# Designing a minibinder against a Desulfurobacteriaceae nucleotidyltransferase

A phenylalanine on a loop between two helices is the landmark of this site on a nucleotidyltransferase from Desulfurobacteriaceae. The sequence used here may be just one domain of the protein, and its partner is a 70-residue minibinder.

Target sequence: MEIKKLEELEKALKNFEDSLKIDLSEFPSFVRDVLESGQVQKFEMSYELFWKVGKELLARLEGIDAGSPRRVFKSLFQLGYLTYEELEVCLSMLEDRNLLSHVYRREVVESVLPKLRDYLNLMKSVLVRFREVLESD

Starting binder: HMSPKERKLYKAALKVIKSNIKDNKIMIAELDEQAKDPGESDEAKKIRKAKKKYNLVLQKELVIVAKLLQ

Backbone model:
């Protein structure tokens, strides 16, 4: 389960990264709006896998059963797996994910789009660290 | 009258749309399973409806882009 979930996250992040390489400004709006919503959806899927990988890391290495994304991120920070700056990005992702789940509107999609590169980069760098920690266990 | 550059661009769009349909179907399947629980919230119902509506948009866009590439 734990190694398979890491592989699933790596696949999701690769798909998310590839989607962000496409220059959407060249498309007419009827296609572009759908593709932008798809980029946000790939963020949603990557984020769900990302916090759950963090949850499994805490259970395996620290014996902590964190029941929410907020508790996962705060525990990872307290235990030294995240810097304060990384925690802030994780909490920003949590807030945007919750907003997308409760109020899925074009305005919300547009507010999240400019953050997606930073979110991708954060999850990629933290995933590398998680893999190194788990492999040295 | 599609240029080679435009054709390449719409082929890339088609691939992305197909990937988005796959992802959205996974999310819908999970939401439909959760809906079998009698405690489904109003918020969960809205999200499930929104994801199903997005699937219809994706299917329409798939057909449009595929026809442009014929």
């Amino acid at each position: 389960m734990e190694i398979k979930k890491l592989e699933e996250l790596e696949k999701a992040l690769k798909n998310f990264e590839d989607s962000l390489k496409i220059d959407l400004s060249e498309f007419p709006s009827f296609v572009r709006d759908v593709l932008e919503s798809g980029q946000v959806q790939k963020f949603e899927m990557s984020y769900e896998l990302f916090w759950k990988v963090g949850k499994e890391l805490l259970a395996r290495l620290e014996g902590i059963d964190a029941g929410s994304p907020r508790r996962v991120f705060k525990s990872l920070f307290q235990l030294g797996y995240l810097t304060y700056e990384e925690l802030e990005v994780c909490l920003s992702m949590l807030e945007d994910r919750n907003l997308l789940s409760h109020v899925y509107r074009r305005e919300v999609v547009e507010s999240v789009l400019p953050k997606l590169r930073d979110y991708l980069n954060l999850m990629k760098s933290v995933l590398v660290r998680f893999r190194e920690v788990l492999e040295s266990d | 009258h599609m240029s080679p550059k435009e054709r390449k661009l719409y082929k890339a769009a088609l691939k992305v749309i197909k990937s988005n349909i796959k992802d959205n179907k996974i999310m819908i399947a999970e939401l439909d399973e959760q809906a079998k629980d009698p405690g489904e919230s109003d918020e969960a119902k809205k999200i499930r409806k929104a994801k199903k509506k997005y699937n219809l948009v994706l299917q329409k866009e798939l057909v449009i882009v595929a026809k442009l590439l014929q």

The landmark is target Phe27, and Leu9, Tyr10 and Ala13 of the binder's first helix initially lie against it. Farther along, that helix meets target Leu35, Gly38, Gln41, Lys42 and Met45, while the second helix covers target Phe30 and Val34. All structures and binding changes here are computed predictions, with no laboratory measurement behind them. Every substitution is made in the binder, starting from the running best.

## Round 1: Asn20→Gln

What does one extra methylene do in the first helix? Predicted binding becomes much stronger, and Asn20→Gln enters the running best.

Asn20 rested on target Gly38 and made a backbone hydrogen bond with target Gln41. Glutamine stays against Gly38 but bonds to the backbone of target Leu35. The whole binder shifts: its Asn24 now hydrogen-bonds to target Gln41, and its Val16 moves from target Leu35 to target Ser19. The benefit may come from this reseating as much as from any one bond.

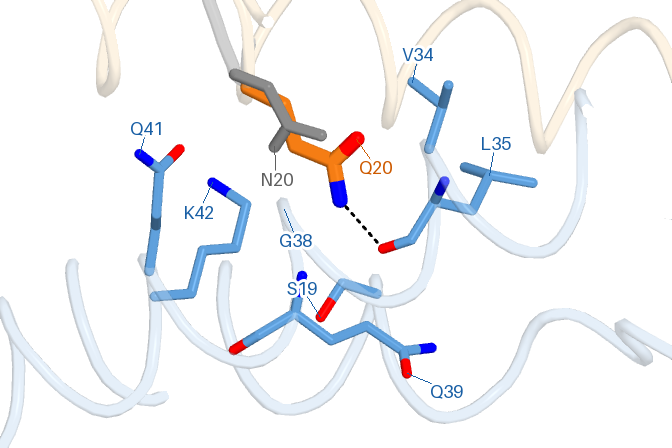
Asn20→Gln near target Leu35, Gly38 and Gln41, with the old side chain gray, the new one orange and target residues blue. Here and below, any dashes link polar atoms that lie close in one sampled model; a bond that most other predictions lack is treated as absent in the text.

## Round 2: Tyr54→Phe/Val65→Ile/Leu69→Val

How do three conservative changes in the second helix fare? This design is less likely to bind, by the model, and is set aside.

Phe54 still touches target Tyr104 but lacks the hydroxyl that bonded to target Ser37. Ile65 covers target Phe30, Val31 and Val34, as valine did. The shorter Val69 loses leucine's contact with target Phe27. That gap may matter, though the three effects cannot be separated.

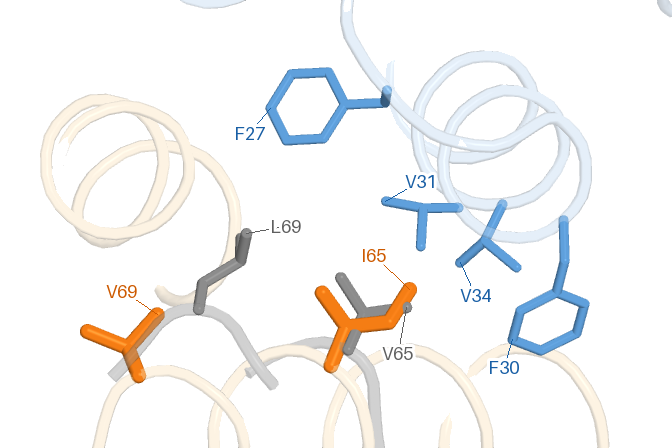
Val65→Ile and Leu69→Val with target Phe27, Phe30, Val31 and Val34.

## Round 3: Tyr10→Thr/Ile17→Phe/Ser19→Val

And if three side chains of the first helix change character together? The set is expected to reduce affinity sharply, so it is dropped.

Previously Tyr10 lay on target Phe27, Ile17 touched target Leu35, and binder Ser19 hydrogen-bonded to target Lys42. The variant cannot be placed reliably, so its contacts are unknown. Valine cannot make serine's side-chain bond, and both valine and threonine are less suited to helices than many residues, but these are only possible causes.

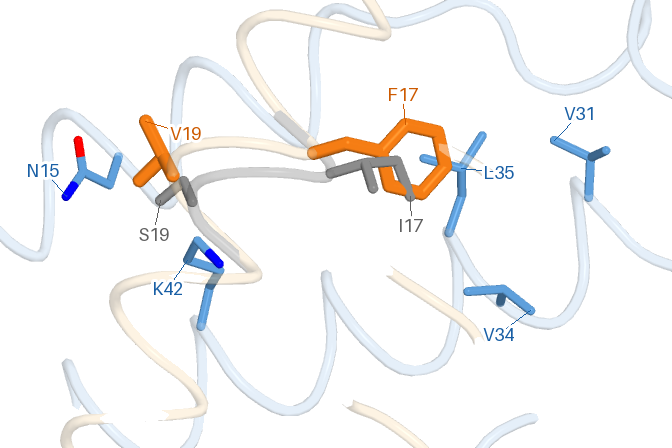
Ile17→Phe and Ser19→Val with target Asn15, Val31, Val34, Leu35 and Lys42.

## Round 4: Asp23→Trp

What happens when a small acid gives way to a large aromatic? Predicted binding is far weaker, and the binder keeps Asp23.

The aspartate formed a salt bridge with target Lys42 and touched target Met45. Tryptophan spreads over target Gln41, Glu44 and Met45 but has no charge to offer the lysine. The hydrogen bonds from binder Gln20 and Asn24 also disappear. Added surface apparently cannot repay the loss of this polar network.

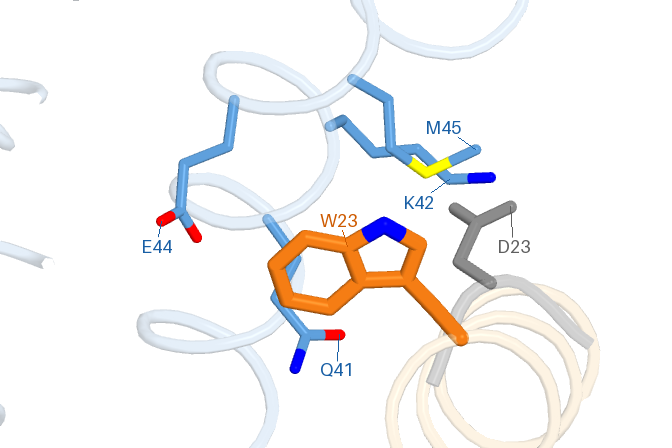
Asp23→Trp with target Gln41, Lys42, Glu44 and Met45.

## Round 5: Tyr10→Met/Ser19→His/Glu61→Leu

How does the binder take to these changes across both helices? By the model, it is much less likely to bind, and none is kept.

Met10 still meets target Phe27. His19 preserves serine's hydrogen bond to target Lys42 and adds one to target Asn15. Leu61 retains glutamate's contact with target Val34 but loses target Phe30. These modest differences do not explain so large a drop.

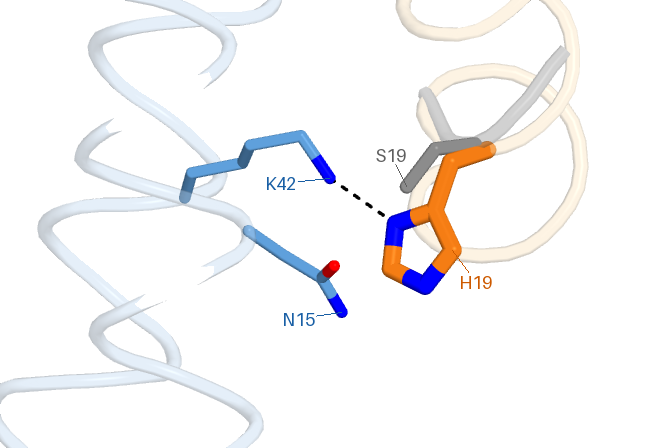
Ser19→His with target Asn15 and Lys42.

## Round 6: Ile47→Val

Does one methyl group matter at this position in the second helix? Predicted binding is essentially unchanged, and the running best stands.

Both side chains rest against His102 in a target loop, so isoleucine's extra carbon seems to add little.

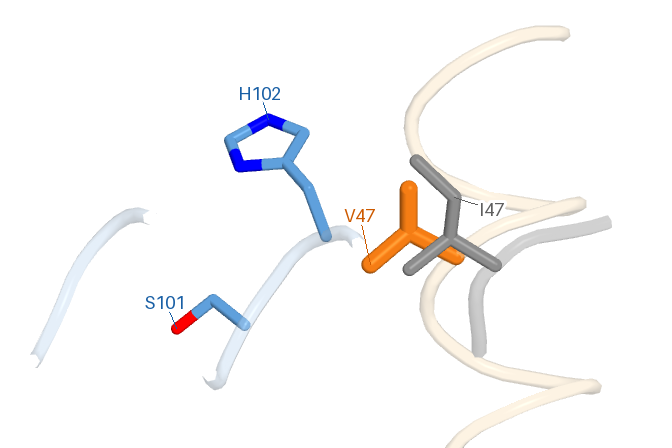
Ile47→Val with target Ser101 and His102.

## Round 7: Tyr10→Trp/Gln20→Ala/Tyr54→Glu

What comes of combining a larger ring, a shorter side chain and a new charge? Expected affinity stays about level, and the set is not adopted.

Trp10 keeps the contact with target Phe27. Ala20 gives up the bond to target Leu35 and only grazes target Gly38, Gln41 and Lys42. Glu54 trades tyrosine's bond with target Ser37 for one to the backbone of target Tyr104, while binder Lys51 gains a bond to the backbone of target Leu100. Gains may offset losses, but glutamine's bond appears dispensable in this setting.

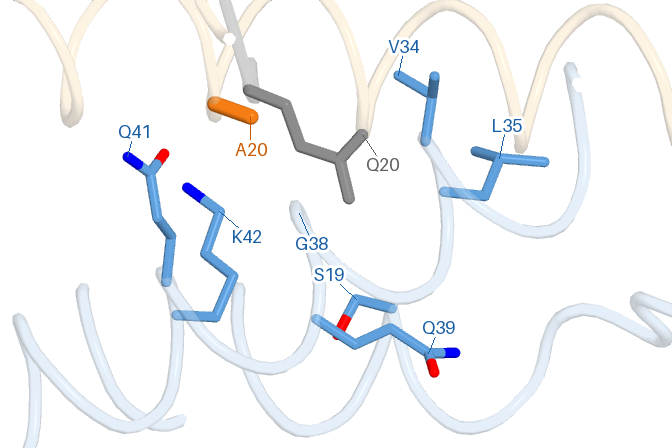
Gln20→Ala near target Leu35, Gly38, Gln41 and Lys42.

## Round 8: Ile26→Val

What about trimming an isoleucine in the first helix? The design is about as likely to bind as before, by the model, and Ile26 stays.

Valine touches target Met45 just as isoleucine does, suggesting that either branched hydrophobe is enough.

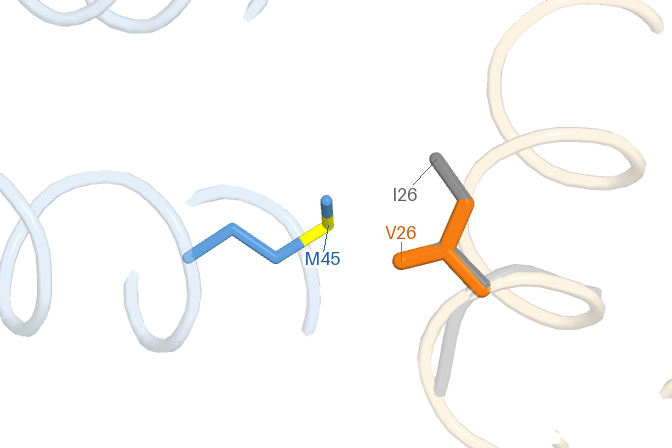
Ile26→Val with target Met45.

## Round 9: Ala12→Arg/Val16→Thr/Leu69→Tyr

Which way do three more polar side chains move the prediction? Binding is predicted to be much weaker, so the running best is retained.

Ala12 brushed target Ile22, and arginine merely brushes target Glu26, without a salt bridge. Thr16 keeps valine's contacts with target Ser19 and Ile22 but brings a hydroxyl to a partly nonpolar spot. Tyr69 loses leucine's hold on target Phe27. Either of the last two could contribute.

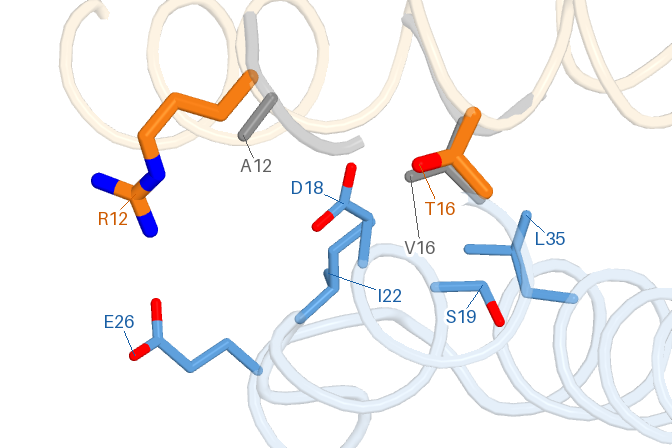
Val16→Thr and Ala12→Arg near target Ser19, Ile22 and Glu26.

## Round 10: Tyr10→Phe/Val16→Leu/Ile64→Met

What if all three replacements are hydrophobic? Together they are expected to reduce affinity greatly, and they are discarded.

Phe10 remains on target Phe27, and Leu16 adds target Leu35 to valine's partners. Met64 loses isoleucine's faint contact with target Phe30. Binder Glu61 and Val65 also leave that ring, although binder Leu68 reaches it. The bulkier Leu16 might disturb how the helices sit, but it is not tested alone.

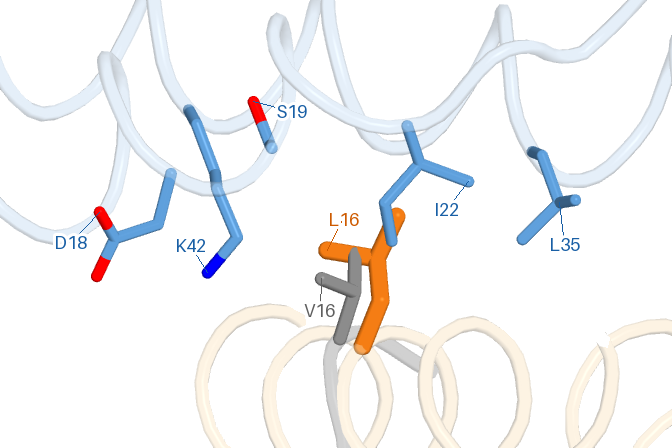
Val16→Leu near target Ser19, Ile22 and Leu35.

## Round 11: Tyr10→Pro/Gln20→Lys/Lys51→Arg

How do a proline and two basic replacements fare? The binder becomes far less likely to bind, by the model, and all three are left behind.

No dependable placement emerges to compare with the old contacts: Tyr10 on target Phe27, Gln20 bonded to target Leu35, and Lys51 paired with target Glu44 near target Arg97. Proline tends to disrupt helices, and Lys20 would put a positive charge near target Lys42. Both are plausible liabilities.

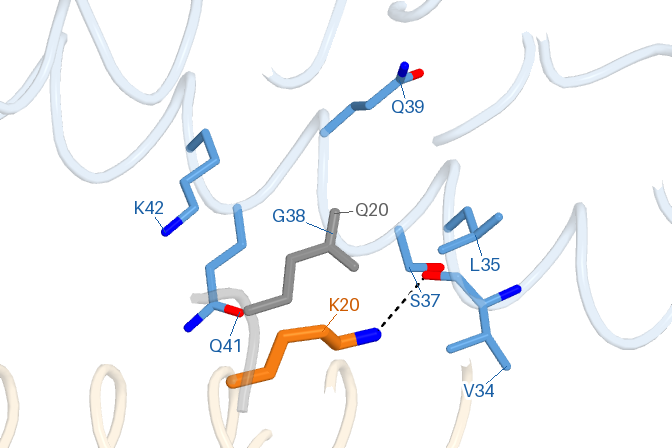
Gln20→Lys near target Leu35, Gly38, Gln41 and Lys42.

## Round 12: Leu58→Phe

What does an aromatic ring do midway along the second helix? It is expected to enhance affinity, and Phe58 joins the running best.

Leucine touched target Ser37, whereas phenylalanine spans target Val34, Ser37 and Gly38. Glycine has no side chain, so it leaves a shallow patch that a flat ring can plausibly cover. The predicted gain comes even though binder Lys51 loses its salt bridge with target Glu44.

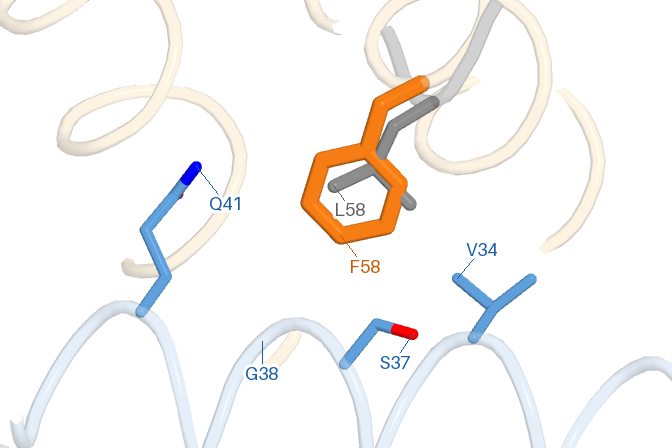
Leu58→Phe with target Val34, Ser37, Gly38 and Gln41.

## Round 13: Ile47→Val

Does this substitution behave differently with Phe58 in place? Again predicted binding hardly moves, and isoleucine is retained.

Either residue now only skims target Ser101, consistent with a position at the rim. Binder Tyr54 picks up target Arg105, with no evident benefit.

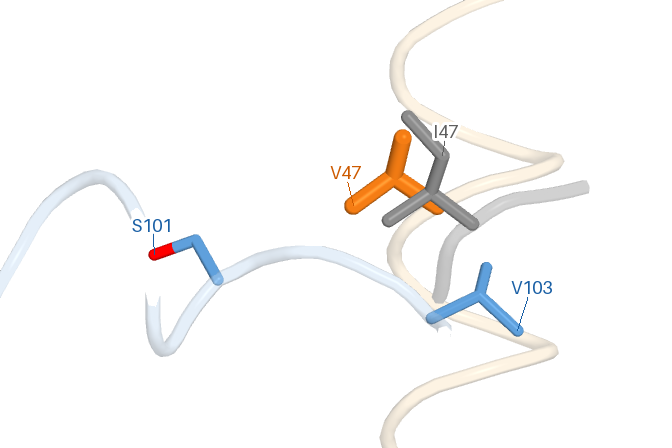
Ile47→Val with target Ser101 and Val103.

## Round 14: Leu9→Asn/Gln20→Asp/Tyr54→Phe

What follows from adding an amide and an acid while removing a hydroxyl? Predicted binding is stronger, and all three substitutions are carried forward.

Asn9 keeps leucine's contacts with target Glu26 and Phe27 and adds hydrogen bonds to Glu26 and the backbone of target Asp23. Binder Tyr10 also bonds to the backbone of target Glu26. Asp20 stays on target Gly38 and exchanges the Leu35 bond for a salt bridge with target Lys42. Phe54 settles against target Tyr104, where tyrosine had scarcely touched target Ser37. The new polar pairings may outweigh binder Glu6 approaching the like-charged target Glu26, but no single substitution can take the credit.

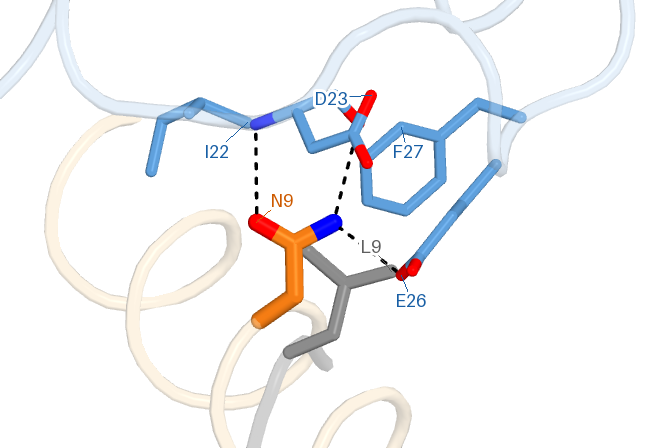
Leu9→Asn with target Ile22, Asp23, Glu26 and Phe27.

## Round 15: Asp23→Glu/Val65→Asn/Leu69→Ala

How about a longer acid alongside two changes near the binder's C-terminus? The combination is expected to reduce affinity and is not taken up.

Glu23 preserves the salt bridge to target Lys42 and adds a bond to target Asn15. Asn65, however, makes only glancing contact with target Phe30, Val31 and Val34, which valine covered. Ala69 no longer reaches target Phe27, and binder Asn9 and Tyr10 lose that ring too. Reduced hydrophobic packing seems the likeliest cause.

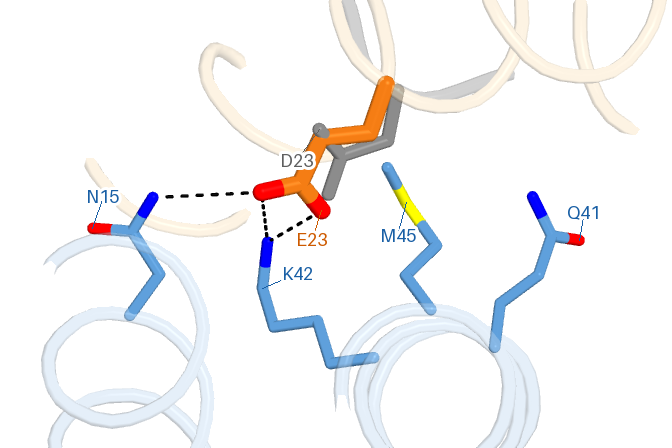
Asp23→Glu with target Asn15, Gln41, Lys42 and Met45.

## Round 16: Ile17→Ser

What does a small polar residue do in place of this hydrophobe? Predicted binding is about the same, and the running best keeps Ile17.

Serine nearly loses isoleucine's contact with target Leu35, but binder Val65 now touches that leucine and binder Glu61 gains target Val34. The second helix may be compensating.

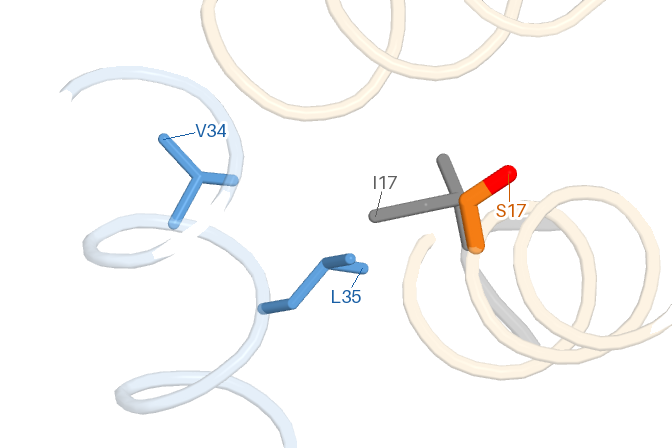
Ile17→Ser with target Val34 and Leu35.

## What this target wants from a binder

The best design comes from round 14 and differs from the start by Leu9→Asn/Asn20→Asp/Tyr54→Phe/Leu58→Phe. It has a confidently modelled interface and is much more likely to bind than the starting design, by the model.

Final binder: HMSPKERKNYKAALKVIKSDIKDNKIMIAELDEQAKDPGESDEAKKIRKAKKKFNLVFQKELVIVAKLLQ

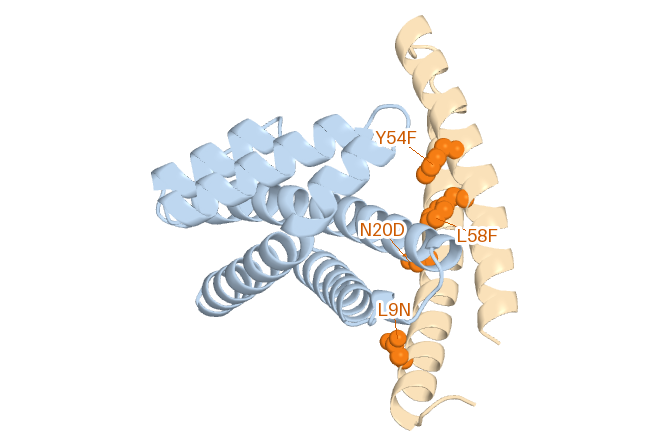
The final complex, with the target pale blue, the binder pale orange and side chains that differ from the start as orange spheres.

The predictions favor polar partners around target Lys42 and Gln41: an acid at binder position 23, supported by Asp20, Ser19 and Asn24. Position 20 has more than one solution, since glutamine also does well. They favor an aromatic ring at binder position 58, over target Ser37 and Gly38. Around target Phe27 and Phe30, the best design has Tyr10, Val65 and Leu69 for packing, with Asn9 bonding to the target loop, although these positions are only varied in combinations. Binder positions 26 and 47 tolerate valine, and position 17 tolerates serine.

The clearest thing to avoid is a bulky, uncharged residue such as tryptophan at binder position 23. With less certainty, the predictions also argue against proline in the first helix, a positive charge facing target Lys42, changes to binder Val16 or Ser19, and replacements for binder Leu69 that lose touch with target Phe27.